A surface crowded with lysines poses a chemical problem: a binder has to pair with flexible, positively charged side chains while also covering the hydrophobic patches between them. Here that surface belongs to a Glabrous enhancer-binding protein-like DBD domain-containing protein from carrot, and the binder is an antibody Fv. All structures are computed, and each outcome expresses how a prediction model rates the interface, with nothing measured.

Target: MEVMKSAPIITKVFTQKDEIKLLKSMIRYKSEKSRDATSDLADFTDFVKPLSFPASKTQVGGKIQRLRTKFRNNFKREKHGKKPIGYFNKHQCQLYGLSKKIWATLVQVDSDDEEGVGNDN

Starting antibody: VH: QVQLQQPGAELVMPGASVKLSCKASGYILDLDDIHWVKQRPGEGLEWIGEIFVLVGTTNDNQKFKGKATLTVDKSSSTAYMQLSSLTSEDSAVYYCARESEKNPKIDGMHYWGQGTSVTVSS VL: DIQMTQSPSSLSASLGGKVTITCKASQDVGIYLAWYQHKPGKGPRLLIHYAKYRAPGIPSRFSGSGSGRDYSFSISNLEPVDIATYYCLQNGEDDTFGAGTKLELK

Predicted complex (target, then binder):
């Protein structure tokens, strides 16, 4: 049996421009379809094409999830008086701005952020 | 139809600054990108940079860092490029261009101004 | 950082003929490659975006192809209105124009 040394299985990843296009398309999808991109990820995957590679529905969904997580972390930091991670990075600022348009009204601080220490009127 | 209006010409002195305007018909939108492009006489097109309107961040050609400053005033629907410390090398035609949120399937500078001819002389 | 090598710098071709212009990127730019036409005294015009798709209103005699680092642009059935300078542009993150190709009809 011949043993072949295979290259690492590393698929192409979303470029910075792909990420911007993905988030812009989520905003446009909601405006045009009156529903969130994640409510019909197959349709959204077709809606966002082309990307730098033929991304699958699973790859698009996974990327959306990672971007949302990054947003939630930065949004929580900002609410506690810290700068977002990547504040001085132009791309990260663009992602955060777009993400706020998508998720700022959907990010719930369920019970965990209702700490009233030092509260005044 | 002309979507972006630029002044035809500017005559400026060496060492001065000039602020070039680019007025959009209609509104400049949050998801728009506004680009600036230089062309010296007899030379090719050279990308200066772009401004992402939503957050006001810029991507700049490193050659123009410290030379060009890009801004947008959404209330007047006008993009600006300020050129500082002018020399004869800055004598060129300067175009503004727009990637519009209204054309989401187009990836590129679809709308262009007619250019402003900047002449730096003493 | 990305350099675009556009060839040739000038072309002469006959009416009704076909020309091909190439651009080579210093690194993979994927689909983020556009082609522009520029005539003296006017703003440039977007012809091709996403490497191969015509912008709205662009006649079918204009075409683009390529991927990775190697891209081609062609004009078939040349008309007098096609006298112009043509530029590739990589528009991945920062933008970079090729040096341009001046087209003359003979």
């Amino acid at each position: 049996m011949e043993v072949m040394k295979s290259a690492p299985i590393i698929t192409k990843v979303f470029t910075q421009k792909d990420e911007i296009k993905l988030l812009k398309s989520m905003i446009r999808y909601k405006s045009e379809k009156s529903r969130d991109a994640t409510s019909d990820l197959a349709d959204f995957t077709d809606f966002v094409k082309p990307l730098s590679f033929p991304a699958s529905k699973t790859q698009v969904g996974g990327k959306i999830q990672r971007l949302r997580t990054k947003f939630r972390n930065n949004f929580k930091r900002e609410k506690h008086g810290k700068k977002p991670i990547g504040y001085f990075n132009k791309h990260q600022c663009q992602l955060y701005g777009l993400s706020k348009k998508i998720w700022a009204t959907l990010v719930q601080v369920d019970s965990d952020d209702e700490e009233g220490v030092g509260n005044d009127n | 139809q002309v979507q972006l209006q630029q002044p035809g010409a500017e005559l400026v002195m060496p060492g001065a600054s000039v602020k070039l305007s680019c007025k959009a018909s209609g509104y400049i939108l949050d998801l728009d990108d506004i680009h600036w492009v230089k062309q010296r006489p007899g030379e090719g097109l050279e990308w200066i940079g772009e401004i992402f309107v939503l957050v006001g961040t810029t991507n700049d050609n490193q050659k123009f860092k410290g030379k060009a400053t890009l801004t947008v005033d959404k209330s007047s629907s006008t993009a600006y490029m300020q050129l500082s410390s002018l020399t004869s090398e800055d004598s060129a035609v300067y175009y503004c261009a727009r990637e519009s949120e209204k054309n989401p399937k187009i990836d590129g500078m679809h709308y262009w101004g007619q250019g402003t001819s900047v002449t730096v002389s003493s | 950082d990305i350099q675009m090598t556009q060839s040739p710098s000038s072309l002469s071709a006959s009416l009704g003929g076909k020309v091909t212009i190439t651009c080579k990127a210093s690194q993979d730019v994927g689909i983020y490659l556009a082609w522009y036409q520029h005539k003296p005294g006017k703003g440039p015009r977007l012809l091709i975006h996403y490497a191969k798709y015509r912008a709205p209103g662009i006649p079918s005699r204009f075409s683009g192809s390529g991927s990775g680092r190697d891209y081609s642009f062609s004009i078939s059935n040349l008309e007098p209105v096609d006298i112009a300078t043509y530029y590739c542009l990589q528009n991945g993150e920062d933008d970079t124009f090729g040096a341009g190709t001046k087209l003359e009809l003979k």

Numbering runs sequentially along each chain. Antibody residues are marked heavy or light, and unmarked residues belong to the target.

At the outset, heavy Asp30, heavy Asp33 and heavy Asp107 form salt bridges with Lys101, Lys24 and Lys17, respectively. Heavy CDR2 lies on the helix carrying Gln94, Gly97 and Leu98, while light CDR1 meets the loop from Pro50 to Ser52. Each candidate is compared with the parent sequence, the best design so far.

## Candidate 1: heavy V55I

Heavy V55I leaves predicted binding about the same. In heavy CDR2, valine touches Gln94, and the longer isoleucine also reaches Gly97 and Leu98. However, the salt bridge from heavy Asp30 and the backbone hydrogen bond from heavy Leu31 to Lys24 disappear, so gains and losses may cancel. The parent sequence stays.

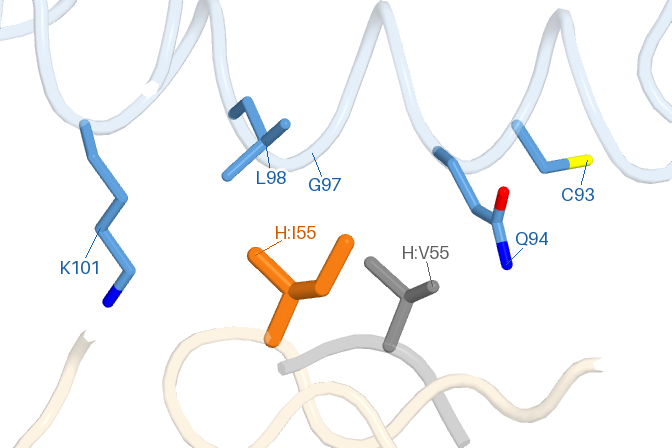
Heavy V55I beside Gln94, Gly97 and Leu98, with the old side chain gray, the new one orange and target residues blue. In every panel, a dashed line is a polar contact in that particular model; the description keeps to bonds found in a majority of the models.

## Candidate 2: heavy D107E

With heavy D107E, the antibody is predicted to bind more weakly, and the change is dropped. Either acid at this heavy CDR3 position forms a salt bridge with Lys17, so the contacts do not explain the loss. Glutamate's extra methylene may make the geometry less comfortable.

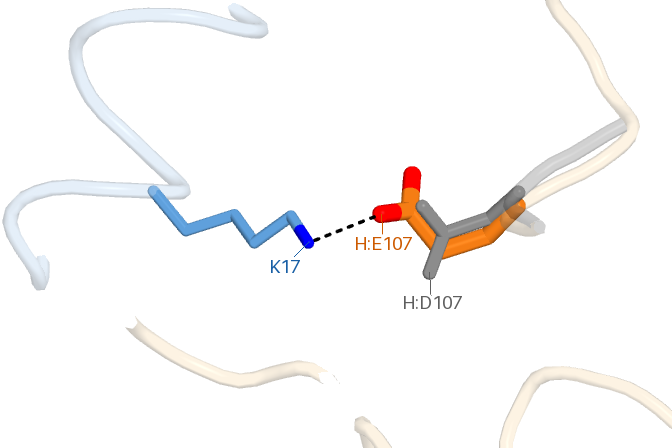
Heavy D107E with Lys17.

## Candidate 3: heavy L31T + heavy L54F + light Y50N

Heavy L31T + heavy L54F + light Y50N makes a far poorer predicted binder and is discarded. In the parent sequence, heavy Leu31 meets Lys24 and Ile27, heavy Leu54 covers Gly97, Leu98 and Lys101, and light Tyr50 hydrogen-bonds to Lys21 and rests on Pro50. The model cannot place the variant reliably, and no single change can be blamed.

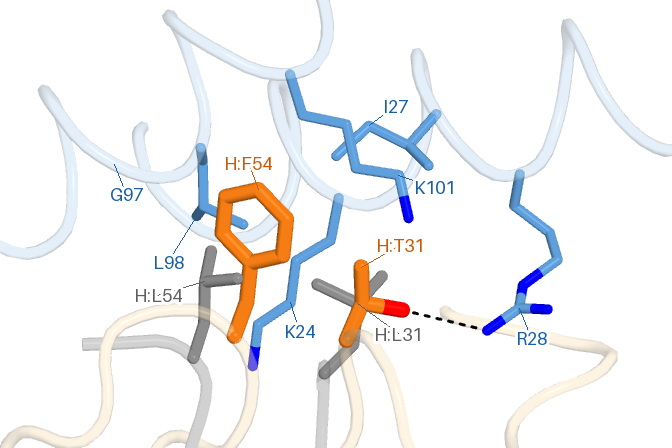
Heavy L31T + heavy L54F near Lys24, Ile27, Leu98 and Lys101.

## Candidate 4: heavy L31E

Heavy L31E is predicted to bind more weakly. This heavy CDR1 residue still touches Ile27 and gains a salt bridge with Lys101, but loses its backbone hydrogen bond to Lys24. Heavy Lys105 also lets go of the Phe47 backbone. A new ion pair apparently does not repay putting charge beside a hydrophobic side chain, so leucine stays.

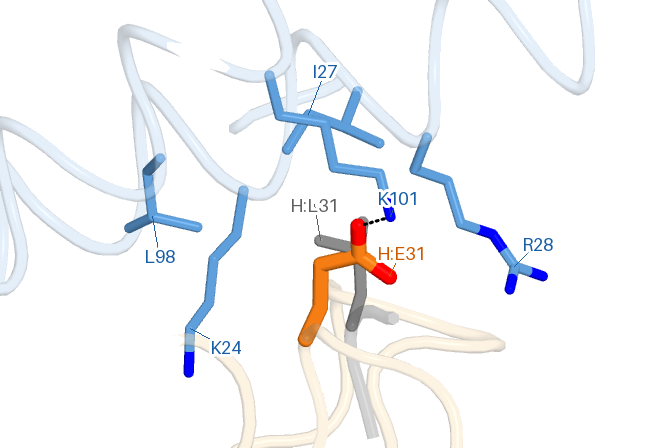
Heavy L31E among Lys24, Ile27 and Lys101.

## Candidate 5: light Y32F

Light Y32F is a poorer predicted binder and is not kept. Tyrosine in light CDR1 lies against Lys17 and hydrogen-bonds to Asp18. Phenylalanine keeps the Lys17 contact and touches Thr15 and Ser52, but lacks the hydroxyl needed for that bond, which probably accounts for the decline.

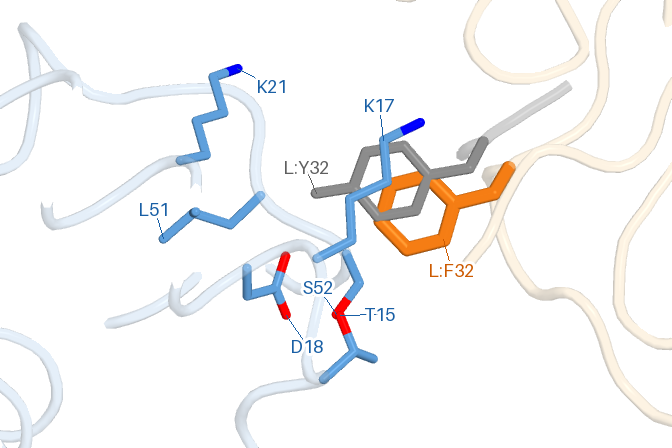
Light Y32F with Thr15, Lys17, Asp18 and Ser52.

## Candidate 6: heavy L31Y

Predicted binding weakens with heavy L31Y. The ring touches Ile27 and Arg28, but the backbone bond to Lys24 goes. Heavy Phe52 loses Lys24 and Leu98, and heavy Thr57 loses its hydrogen bond to Gln94, suggesting that the added bulk unsettles the neighboring loop. The parent sequence is retained.

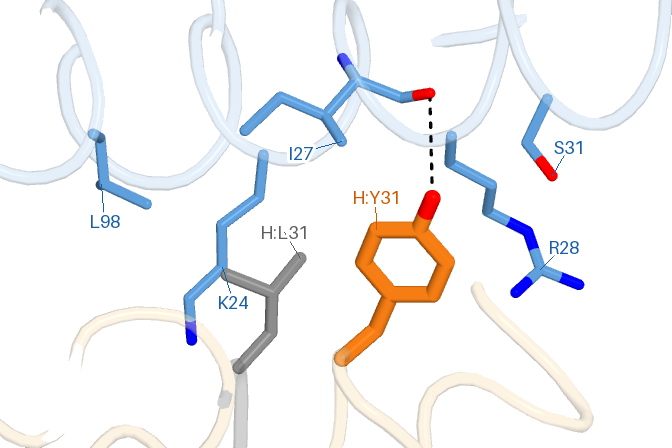
Heavy L31Y near Lys24, Ile27 and Arg28.

## Candidate 7: heavy D33N + heavy L54R + heavy D107N

The combination heavy D33N + heavy L54R + heavy D107N is predicted to bind much more weakly and is set aside. It neutralizes the partners of Lys24 and Lys17 and puts a positive charge where leucine touched Lys101. No dependable binding arrangement emerges. Electrostatics is a plausible cause, though the individual effects cannot be separated.

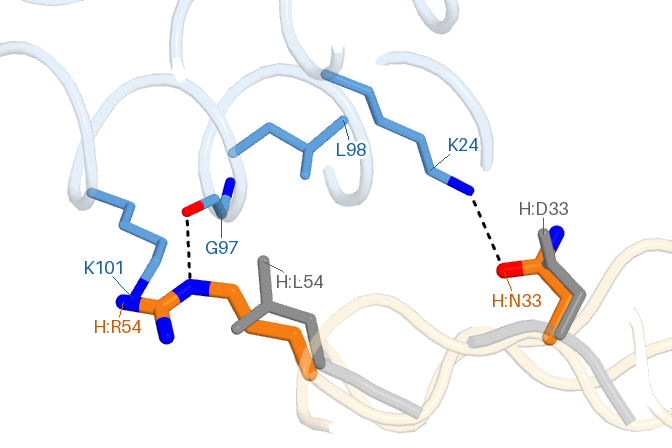
Heavy D33N + heavy L54R with Lys24, Gly97, Leu98 and Lys101.

## Candidate 8: light Y32A

Light Y32A gives a much poorer predicted binder, so tyrosine remains. Alanine offers neither a ring for Lys17 nor a hydroxyl for Asp18, and the modelled complex becomes uncertain. Since phenylalanine costs less, the ring itself seems to contribute.

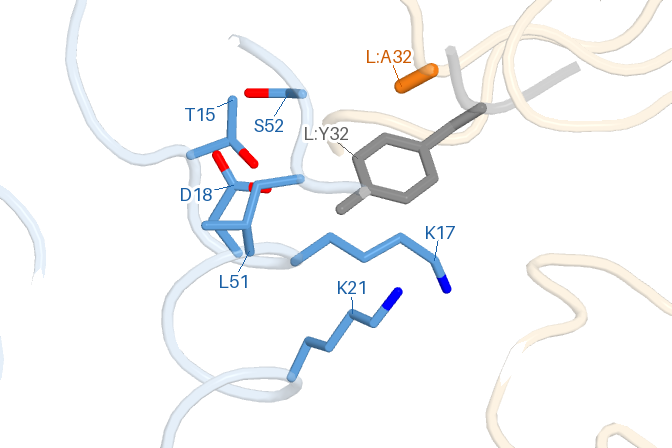
Light Y32A near Lys17 and Asp18.

## Candidate 9: light G92W

With light G92W, predicted binding is far weaker, and the change is rejected. This glycine in light CDR3 only grazes Lys17, and the tryptophan variant has no trustworthy placement. There may be no room for a large ring, or the loop may need glycine's backbone freedom.

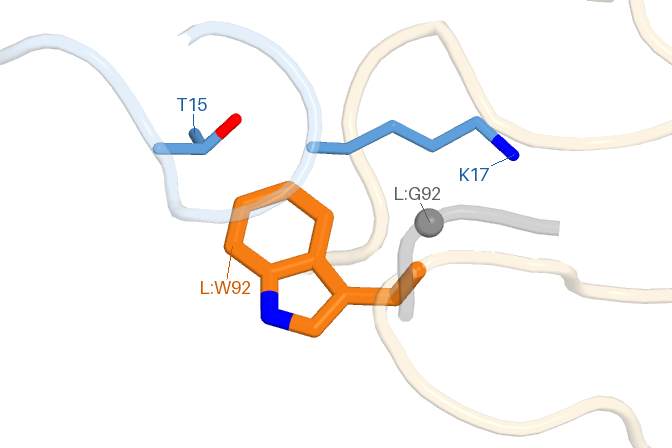
Light G92W beside Thr15 and Lys17.

## Candidate 10: heavy L31F + heavy N59Q + light G92R

Heavy L31F + heavy N59Q + light G92R is a far poorer predicted binder and goes no further. Besides replacing the leucine on Ile27, it lengthens a residue that skims Lys90 and introduces a positive charge near Lys17. Repulsion could contribute, but the modelled complex is too uncertain to show new contacts.

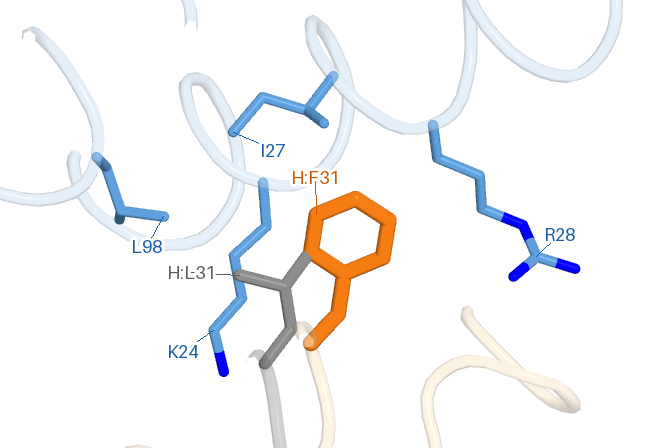
Heavy L31F near Lys24, Ile27, Arg28 and Leu98.

## Candidate 11: heavy L31F

On its own, heavy L31F is predicted to bind more weakly and is also dropped. Phenylalanine touches Ile27 and Leu98 but gives up the backbone bond to Lys24, and heavy Phe52 loses the same contacts as with tyrosine. Aromatic bulk seems to fit badly here. The loss is milder than in candidate 10, implicating at least one of the other changes there.

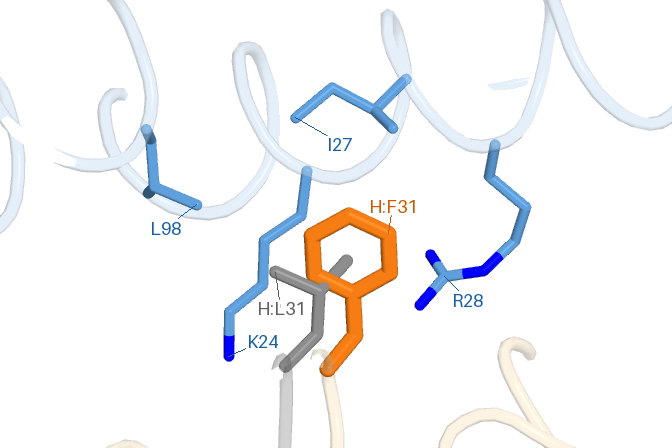
Heavy L31F with Lys24, Ile27 and Leu98.

## Candidate 12: light Y32P

A much poorer predicted binder results from light Y32P, leaving the parent sequence in place. As with alanine, the groups that met Lys17 and Asp18 are gone, and the model finds no convincing arrangement. Proline may additionally distort the loop.

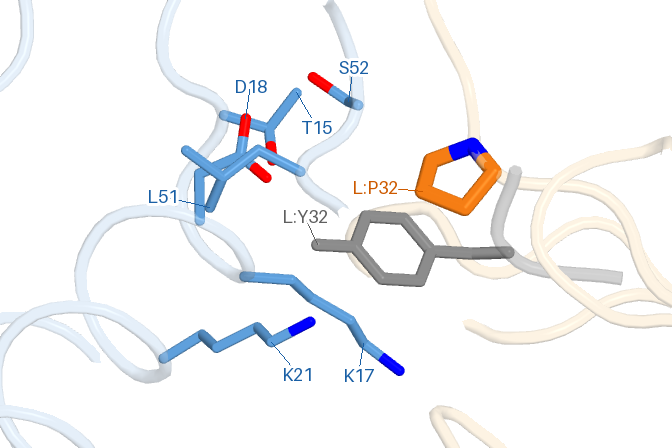
Light Y32P near Lys17 and Asp18.

## Candidate 13: heavy L54I + heavy V55I + heavy H110E

Heavy L54I + heavy V55I + heavy H110E is predicted to bind more tightly and becomes the parent sequence. Heavy Ile54 keeps Lys101 but trades Gly97 and Leu98 for Ile27, while heavy Ile55 covers those two along with Gln94. The bonds lost in candidate 1 are lost here too.

Neither residue at heavy position 110 makes a steady target contact, although negative charge could suit this basic surface at a distance. Heavy V55I alone made no clear difference, so the gain probably needs one or both of its companions.

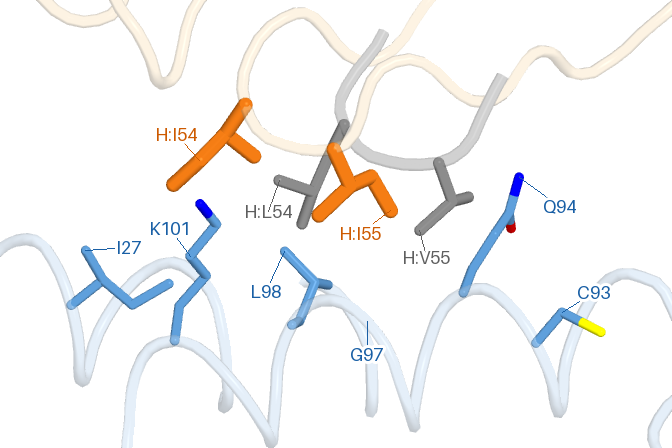
Heavy L54I + heavy V55I against Ile27, Gln94, Gly97, Leu98 and Lys101.

## Candidate 14: heavy I55A

Heavy I55A yields a poorer predicted binder. Alanine hardly reaches Gln94 or Gly97 and loses Leu98, while heavy Ile54 shifts from Ile27 to Leu98. The heavy Asp30 salt bridge and heavy Leu31 backbone bond return without rescuing the result, suggesting that covering this helix matters more. Isoleucine stays.

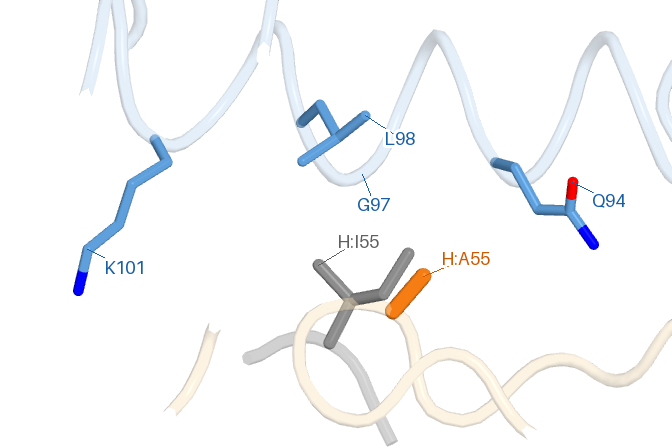
Heavy I55A beside Gln94, Gly97 and Leu98.

## Candidate 15: heavy T57S

With heavy T57S, the antibody is a better predicted binder, and the change is carried forward. In the current parent sequence, this heavy CDR2 threonine only brushes Gln94. Serine sits against it and forms a hydrogen bond, although heavy Asn59 loses contact with Lys90. Removing the methyl group may let the hydroxyl approach more easily.

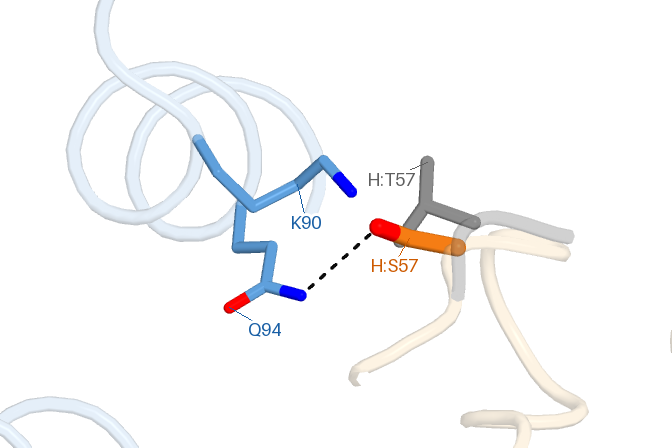
Heavy T57S with Lys90 and Gln94.

## Candidate 16: heavy F52L

Heavy F52L is predicted to bind more tightly and joins the parent sequence. Phenylalanine in heavy CDR2 touches Ile20, Lys24 and Gln94, whereas leucine makes only glancing contact with Gln94. Meanwhile, heavy Leu31 regains its backbone bond to Lys24. The smaller side chain may let its neighbors settle, despite contributing less contact itself.

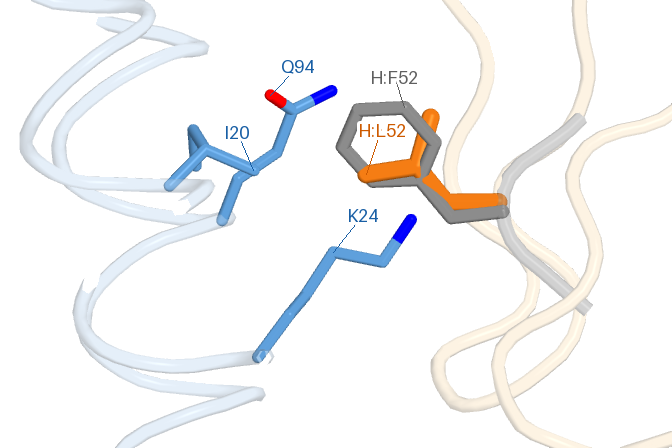
Heavy F52L near Ile20, Lys24 and Gln94.

## What the target wants

The best design carries heavy F52L + heavy L54I + heavy V55I + heavy T57S + heavy H110E. It is a far better predicted binder than the starting antibody, with a confidently modelled interface.

Final antibody: VH: QVQLQQPGAELVMPGASVKLSCKASGYILDLDDIHWVKQRPGEGLEWIGEILVIIGSTNDNQKFKGKATLTVDKSSSTAYMQLSSLTSEDSAVYYCARESEKNPKIDGMEYWGQGTSVTVSS VL: DIQMTQSPSSLSASLGGKVTITCKASQDVGIYLAWYQHKPGKGPRLLIHYAKYRAPGIPSRFSGSGSGRDYSFSISNLEPVDIATYYCLQNGEDDTFGAGTKLELK

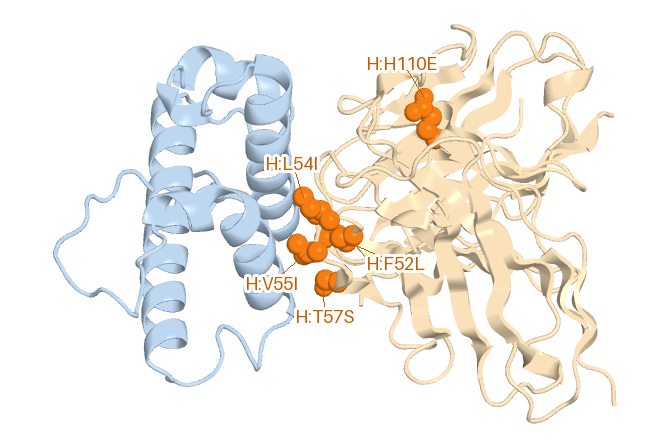
The final complex, with the target pale blue, the antibody pale orange and the changed side chains as orange spheres.

The predictions favor aliphatic side chains over the helices: leucine at heavy 31 against Lys24, Ile27 and Arg28, and isoleucines at heavy 54 and 55 spanning Ile27, Gln94, Gly97, Leu98 and Lys101. Nearby, they prefer leucine to phenylalanine at heavy 52, and serine at heavy 57 to bond with Gln94.

The favored design keeps heavy Asp33 and heavy Asp107 paired with Lys24 and Lys17. Light Tyr32 supplies a ring for Lys17 and a hydroxyl for Asp18, and every replacement tried fares worse. Light Tyr50 and light Ile31 meet Lys21 and the Pro50 loop, though neither is tested alone.

The predictions discourage aromatic rings or glutamate at heavy 31, alanine at heavy 55, a longer acid at heavy 107 and tryptophan in place of light Gly92. Removing acids while adding positive charge also looks unfavorable, although that evidence comes from combined changes.